# Designing a minibinder against nitrogen regulatory protein P-II

An aspartate stands out at this site on nitrogen regulatory protein P-II from Pseudomonadota: it puts a negative charge in a loop beside strands covered in leucines, isoleucines and phenylalanines. The starting minibinder, 85 residues long, meets that surface with its own strands.

Target sequence: MTNSLLIAIVTDEVSDAALAIAEREGIRGATILPASGISQSPLRTFFGLTFQSAMTLLFWIADSDTANRTAQRLNEELDLDSPQQGLALTLTIDQLFGLDLGKAAN

Starting binder: SLKATLDGPNGRLVVEQISDDLLRLTLTRKNKKGEEITPIVEVEAQVIDDDDIEIKFEQDGDNFILRIEKQSDGSYKLVIIKLPN

Co-folded model of the target and the binder:
Amino acid sequence: MTNSLLIAIVTDEVSDAALAIAEREGIRGATILPASGISQSPLRTFFGLTFQSAMTLLFWIADSDTANRTAQRLNEELDLDSPQQGLALTLTIDQLFGLDLGKAAN
Amino acid sequence: SLKATLDGPNGRLVVEQISDDLLRLTLTRKNKKGEEITPIVEVEAQVIDDDDIEIKFEQDGDNFILRIEKQSDGSYKLVIIKLPN
């Protein structure tokens, strides 16, 4: 069994919708982290300013099939295919330390 | 400075340490039109053990540590540790 980390960056306005989509696909309870979007515009860098926008970073852990299906649904249903609206992707978890150990092997 | 690249089936995450408690994440994916989308965000996190990054998170009442570990060959691994309740 392969597990994945599902990562989504969305605007604060759609974060509840993202959680609902994930729950519909079988994944409950994401970690929600406030994040700041960073513009890499040369004009903003020229003025010495970094423009930040309010975004929400969401993490989920699930089996890879569920995580990948959910990423597809997030991108499609929240219209994340437009530039600058966010994205969802998955990363394969290389090691998952099990149920009751509570620490990583070093 | 720490700069880790983690590849997934449909995208890429690059993590850079900006300061002792700040990370910059660059996420890359192609949209359905084939255009590459590369949002960049900054989040708070802590560096542990010189080269490892750890982020604590909670999912469905369980607590986890997300760790990005540099390997001896220069690659990076994504490690998740489930903590006891």
């Amino acid at each position: 069994m392969t597990n994945s980390l599902l990562i989504a960056i969305v605007t604060d306005e759609v974060s509840d919708a993202a959680l609902a989509i994930a729950e519909r696909e079988g994944i409950r309870g994401a970690t929600i982290l406030p994040a700041s979007g960073i513009s890499q515009s040369p004009l903003r860098t020229f003025f010495g300013l970094t423009f930040q926008s309010a975004m929400t970073l969401l993490f989920w852990i699930a089996d890879s099939d569920t995580a990948n299906r959910t990423a597809q649904r997030l991108n499609e249903e929240l219209d994340l295919d437009s530039p600058q609206q966010g994205l969802a992707l998955t990363l394969t978890i290389d090691q998952l330390f099990g149920l009751d150990l509570g620490k990583a092997a070093n | 400075s720490l700069k880790a690249t983690l590849d997934g089936p449909n995208g890429r995450l690059v993590v850079e340490q900006i300061s002792d408690d700040l990370l910059r994440l660059t996420l890359t994916r192609k949209n359905k039109k084939g255009e590459e989308i590369t949002p960049i965000v900054e989040v708070e996190a802590q560096v542990i053990d010189d080269d490892d990054i750890e982020i604590k998170f909670e999912q469905d009442g369980d607590n986890f540590i997300l760790r990005i570990e540099k390997q001896s060959d220069g690659s990076y691994k994504l490690v998740i540790i489930k903590l006891p309740n």

All structures and binding outcomes here are computational estimates, and none has been measured. Each design is built on the current lead, meaning the best so far, and compared with it. Changes carry forward only when a design takes the lead.

## G8→M and L78→I

Logged G8→M with L78→I. Predicted affinity for the target: worsened. In binder strand 7, L78 rests against target L5, L91 and I93. Isoleucine keeps the backbone hydrogen bonds but reaches only I93, perhaps because it branches closer to the backbone. In strand 1, M8 meets target L89 and L91, while binder L13 loses L91. Either change could be responsible.

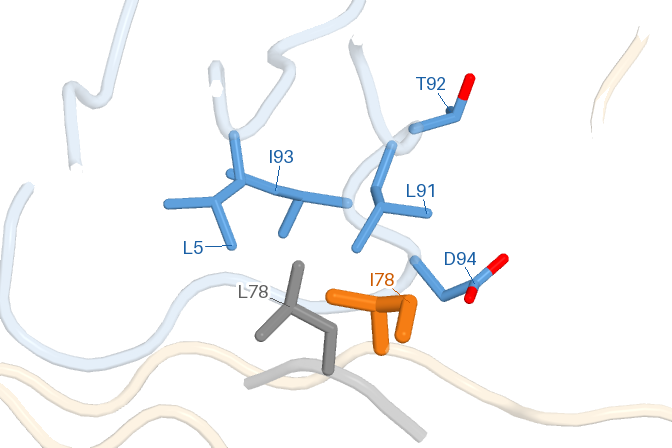
L78→I near target L5, L91 and I93, with the old side chain gray, the new one orange and target residues blue. Each close-up shows one of several predicted models, with close polar atoms joined by dashes; some don't hold up in repeat predictions, and the text doesn't count them.

## L78→S and V79→R

The L78→S, V79→R variant is predicted to lose affinity. Serine adds a hydrogen bond to target D94 but gives up leucine's packing against L5, L91 and I93. Binder R79 lies against target Q95 and F97 as valine does, so I suspect the uncovered hydrophobic patch.

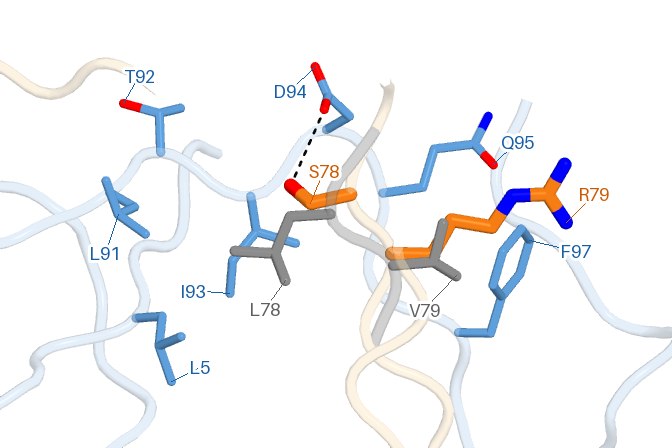
L78→S and V79→R beside target L5, L91 and the stretch around D94.

## E42→N and I80→H

Here's my read on E42→N with I80→H: probably a loss in predicted affinity. Binder I80, in strand 7, nestles among target I61, I93 and L96. The more polar histidine loses that packing and the backbone bond to F97, suggesting a poor match for this greasy spot. In strand 4, binder N42 stays paired with target S36 but leaves I38.

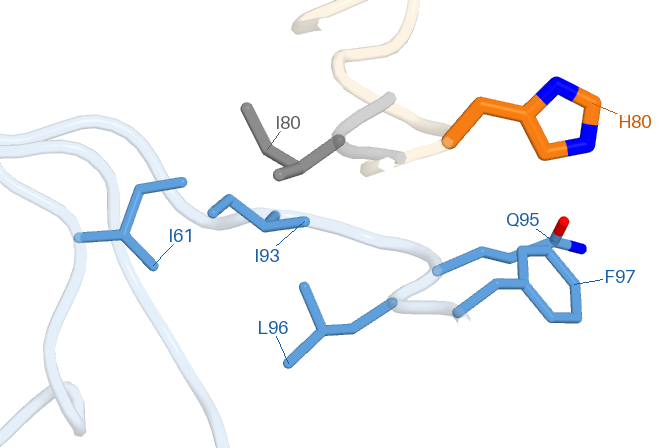
I80→H among target I61, I93, L96 and F97.

## L66→A and L83→F

Logged L66→A with L83→F. Predicted affinity: maintained. Shortening binder L66 in strand 6 removes its contact with target L5 and F59, while loop position 83 has no lasting contact either way. The L66 packing may be dispensable, though a new contact between binder P39 and target I9 could compensate.

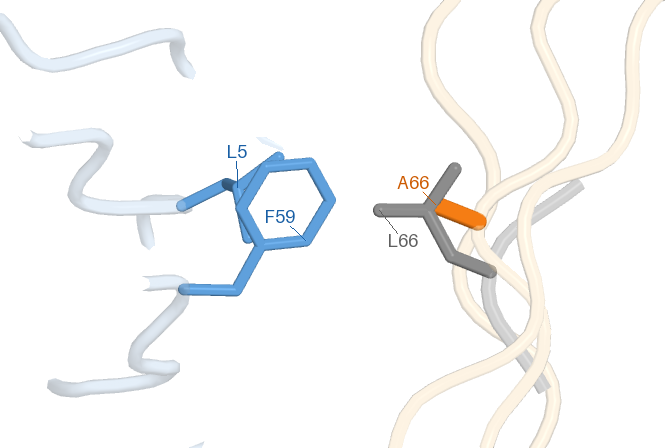
L66→A opposite target L5 and F59.

## L13→M and K32→R

The L13→M, K32→R variant is expected to keep the affinity of the current lead. In binder strand 2, methionine retains target L91 and extends to I7. The loop arginine forms salt bridges with target D79 and D81, where lysine simply leans on D81. These additions bring no evident benefit.

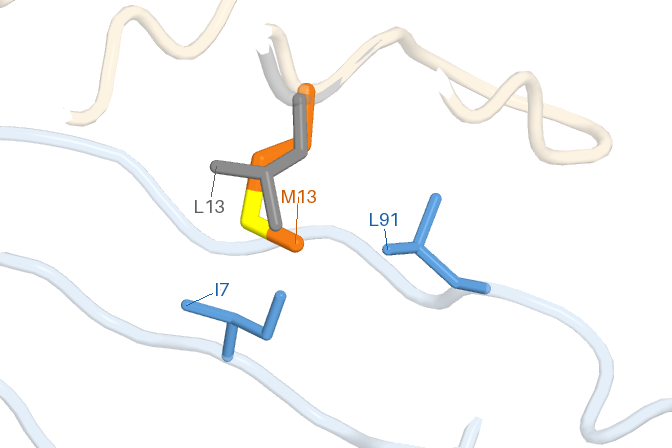
L13→M with target I7 and L91.

## E58→M and K82→I

My read on E58→M with K82→I: probably no real difference in modelled affinity. Binder I82 keeps the strand 7 backbone bond to target F97 and adds packing against L96, G98, L99 and L101. In strand 5, M58 loses part of the hydrogen bonding to target T31, so the effects may cancel.

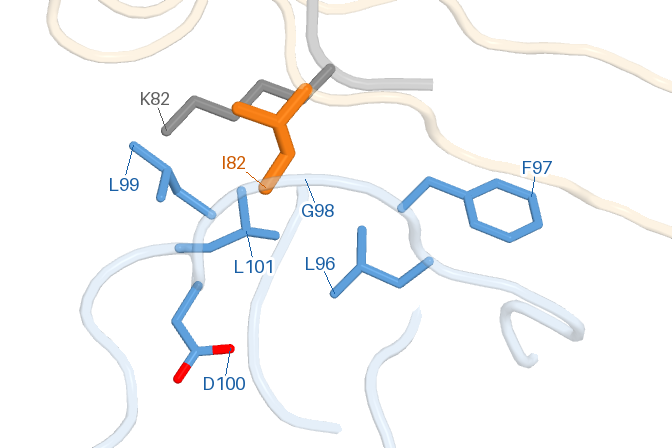
K82→I along target L96 through L101.

## R29→K and E42→F

Logged R29→K with E42→F. Computed affinity: maintained. In binder strand 3, R29 hydrogen-bonds to target N75 and forms a salt bridge with D81. Lysine instead finds the target's L80 backbone and L87. Binder F42 only grazes target P34 and S36, losing the backbone pairing. The contacts don't explain why this costs so little.

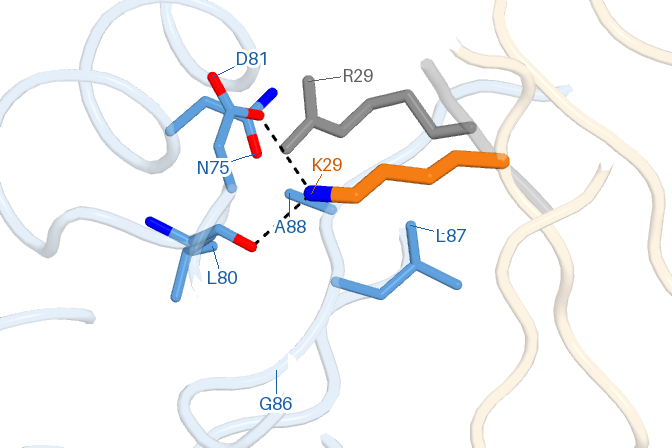
R29→K near target N75, L80, D81 and L87.

## L78→E and I80→V

The L78→E, I80→V variant is predicted to lose a great deal of affinity. It cannot be placed reliably on the target, so its contacts are unknown. My inference is that a charge facing target L5, L91 and I93, together with a shorter side chain facing I61 and L96, unseats binder strand 7.

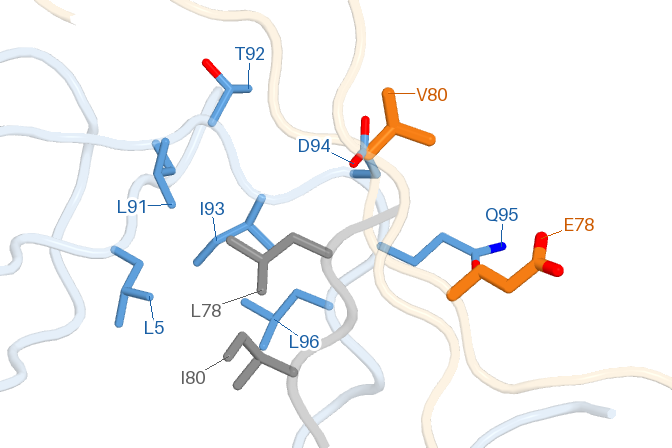
L78→E and I80→V laid onto the earlier design's pose, near target L5, L91, I93 and L96.

## P39→L and I40→T

Here's my read on P39→L with I40→T: probably a gain in predicted affinity. In binder strand 4, proline touches just target L87, whereas leucine reaches I9, M55, G86 and L87. Binder T40 keeps the backbone bond and packing with target I38 but lets go of Q40. Fuller hydrophobic coverage is a plausible cause, although neither change is tested alone. This design becomes the current lead.

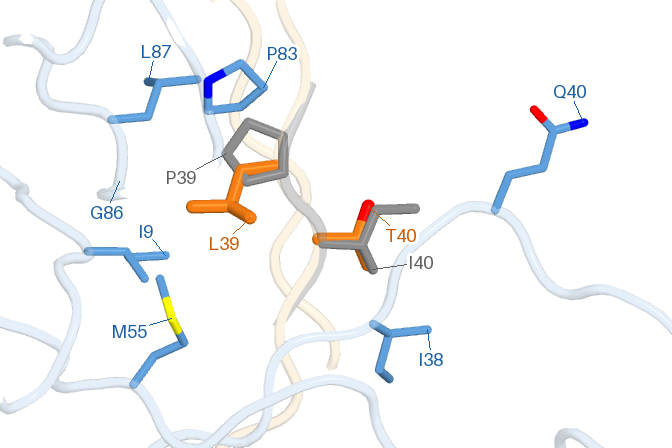
P39→L and I40→T with target I9, I38, M55 and L87.

## D60→L and K77→H

Logged D60→L with K77→H. Predicted affinity: maintained. In a binder loop, L60 lies against target R28 and G29 but lacks aspartate's backbone bond to G29. In strand 7, H77 touches target D94 just as lysine does. Neither original charge appears essential.

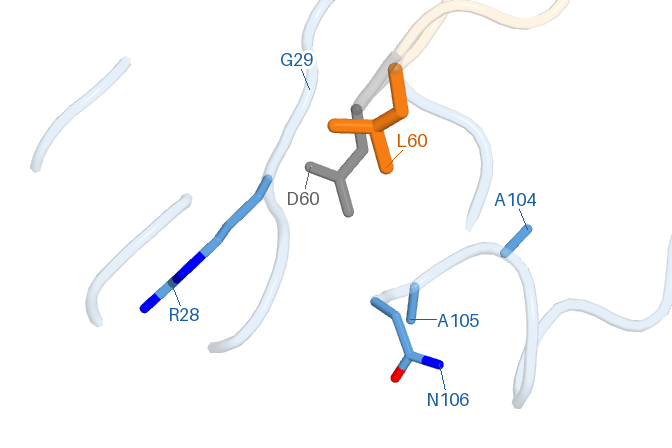
D60→L beside target R28 and G29.

## K32→D and V79→Y

The K32→D, V79→Y variant is expected to match the current lead's affinity. Binder K32 only brushes target E76 and D81 here, so little is lost when aspartate disengages. Tyrosine adds target D94 to valine's contacts with Q95 and F97, while neighbouring binder L78 loses its backbone bond to Q95, possibly an even trade.

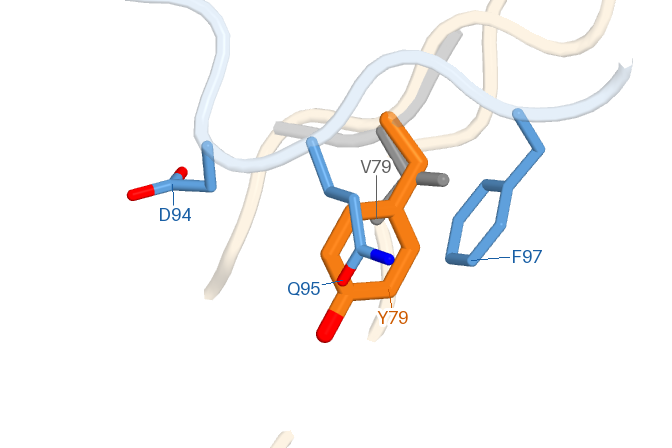
V79→Y against target D94, Q95 and F97.

## D7→T and L78→Q

My read on D7→T with L78→Q: probably a loss in computed affinity. Binder position 7 scarcely reaches target L91 with either residue. Q78 keeps the strand pairing and target L91, and adds a hydrogen bond to the T92 backbone, but loses L5 and I93. Again, a polar bond seems a poor substitute for leucine's fit.

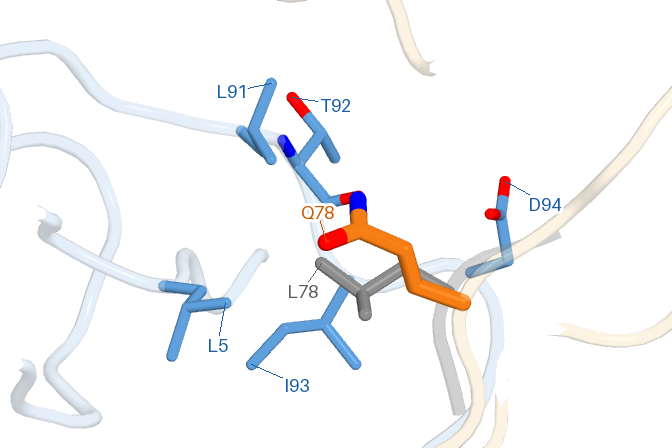
L78→Q near target L5, L91, T92 and I93.

## L6→Q and G11→I

Logged L6→Q with G11→I. Predicted affinity: much worse. In binder strand 1, glutamine largely withdraws from target L91. In strand 2, isoleucine presses on target L89, which glycine hardly meets. Further away, binder L25 loses target L57 and binder R29 loses target N75. Added bulk may disturb the sheet's seating, but I can't separate that from the loss of leucine.

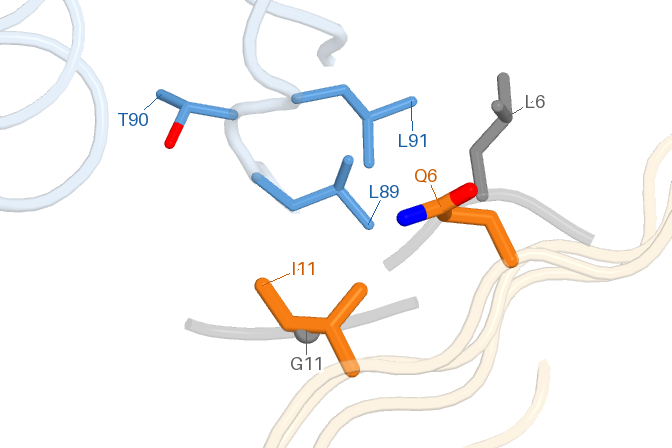
G11→I and L6→Q with target L89, T90 and L91.

## T28→S and Q59→R

The T28→S, Q59→R variant is predicted to gain affinity. In binder strand 5, arginine keeps target G29 and reaches L99, giving up glutamine's contacts with W60 and I61, including a hydrogen bond. In strand 3, position 28 stays at the fringe near target L89. Binder F57 and F64 also lose target I61, so the contacts offer no simple explanation. Both changes carry forward in the new lead.

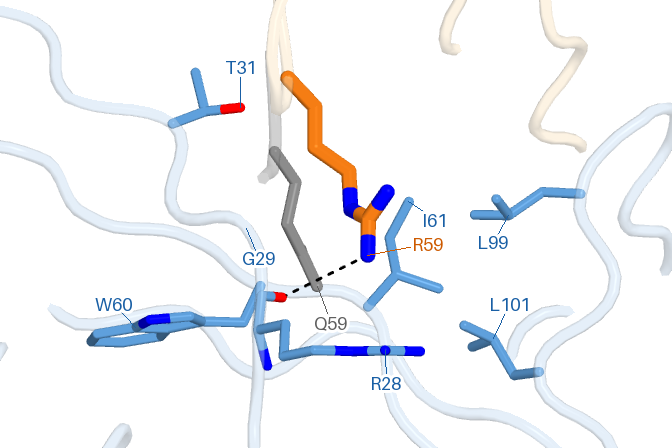
Q59→R among target G29, W60, I61 and L99.

## N10→Y and R59→P

Here's my read on N10→Y with R59→P: probably a large loss in predicted affinity. Proline touches target T31 in place of G29 and L99, and adjacent binder E58 loses its backbone hydrogen bond to T31. With a constrained ring and no amide hydrogen, proline plausibly distorts strand 5. Binder loop position 10 remains only lightly in touch with target N68.

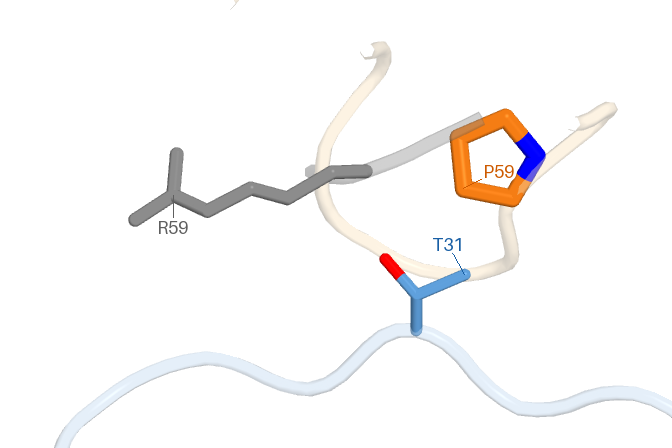
R59→P beside target T31, with the old binder laid onto the new pose.

## L6→K and F64→R

Logged L6→K with F64→R. Modelled affinity: worsened. Binder K6 still meets target L91 and adds a salt bridge to D94, while R64 in strand 6 retains phenylalanine's contact with target L99. Both changes put charges against leucines, and the cost of shedding their water may outweigh the salt bridge.

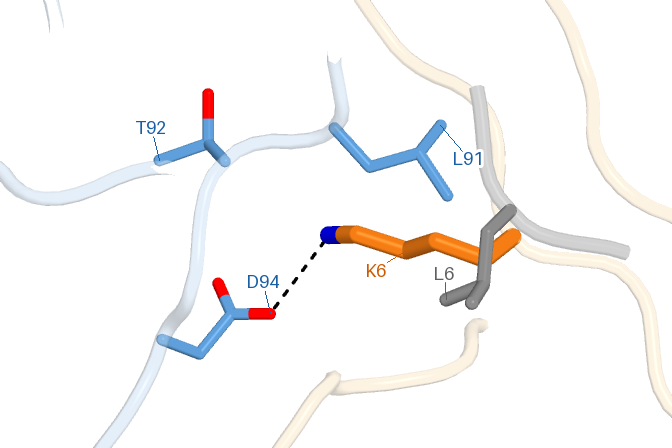
L6→K near target L91, T92 and D94.

## L39→M and T40→V

The L39→M, T40→V variant is expected to keep the current lead's affinity. Methionine holds target G86 and L87 but loses I9 and M55. Backbone pairing meanwhile lengthens, with binder V40 adding target S39 and binder T38 adding target S41. That may offset the thinner packing.

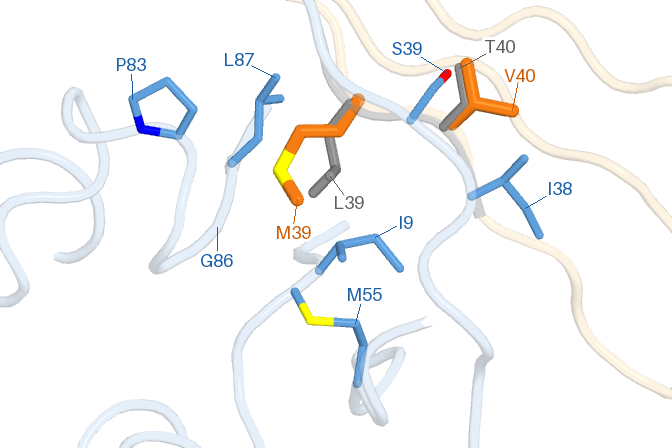
L39→M and T40→V with target I9, I38, S39, M55 and L87.

## S28→T and F64→M

My read on S28→T with F64→M: probably no real difference in predicted affinity. The restored threonine skims target L87 and L89 as serine does. Binder M64 sits more loosely by target L99 than phenylalanine, suggesting that an aromatic ring is optional there.

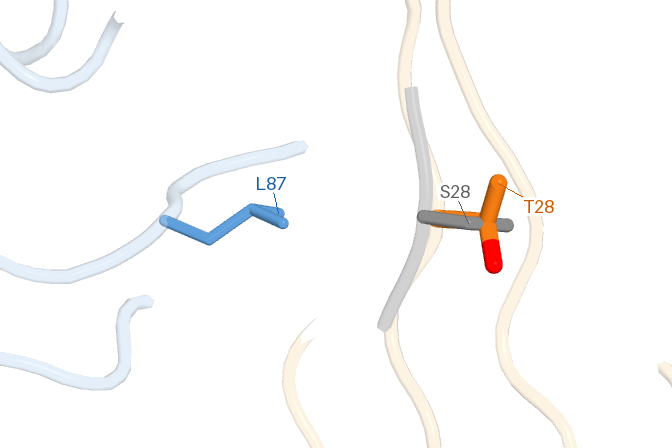
S28→T near target L87.

## L13→W and S28→E

Logged L13→W with S28→E. Predicted affinity: maintained. Tryptophan keeps leucine's contact with target L91 and spreads onto I7 and F59, while binder E28 stays marginal beside target L89. As with methionine at binder position 13, wider coverage isn't enough to take the lead.

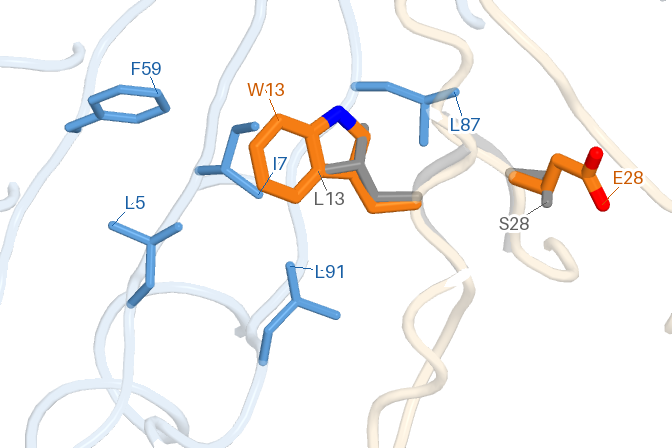
L13→W and S28→E with target I7, F59, L87 and L91.

## T28→S, P39→L, I40→T and Q59→R together

The best design overall carries these four changes. It is predicted to bind far better than the start, and its interface is modelled with confidence.

Final binder: SLKATLDGPNGRLVVEQISDDLLRLTLSRKNKKGEEITLTVEVEAQVIDDDDIEIKFERDGDNFILRIEKQSDGSYKLVIIKLPN

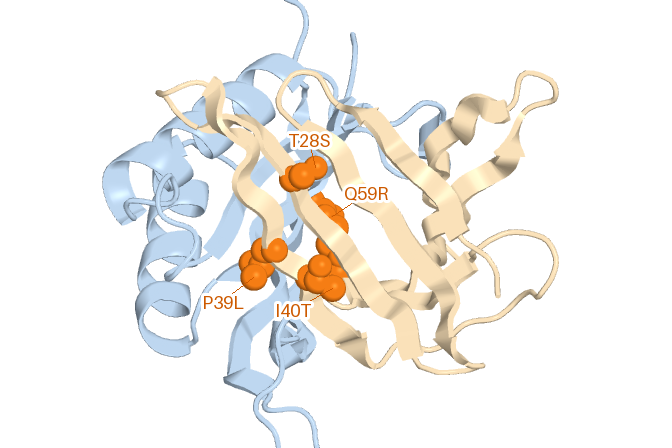
The final complex, with the target pale blue, the binder pale orange and side chains that differ from the start as orange spheres.

## What this target wants from a binder

The predictions favor a hydrophobic sheet face held by backbone pairing: binder T40 and E42 pair with target I38 and S36, and binder L78, I80 and K82 run along target D94, Q95 and F97. Leucine at binder 78, facing target L5 and I93, and isoleucine at 80, facing target I61, I93 and L96, look most worth keeping. Every design replacing either fares worse, though always with a second change present.

The predicted gains come with leucine at binder 39, covering target I9, M55 and L87, and arginine at 59, reaching target L99. They share the credit with their respective partners, T40 and S28. Binder R29 answers the charge of target D81, although lysine is tolerated, and positions 13, 28 and 32 accept varied side chains.

The predictions also favor keeping binder positions 6 and 64 nonpolar. I would avoid polar or charged residues at 78 and 80, proline at 59 and, tentatively, bulk at 11. Extra salt bridges and larger side chains often add contacts here without improving predicted affinity.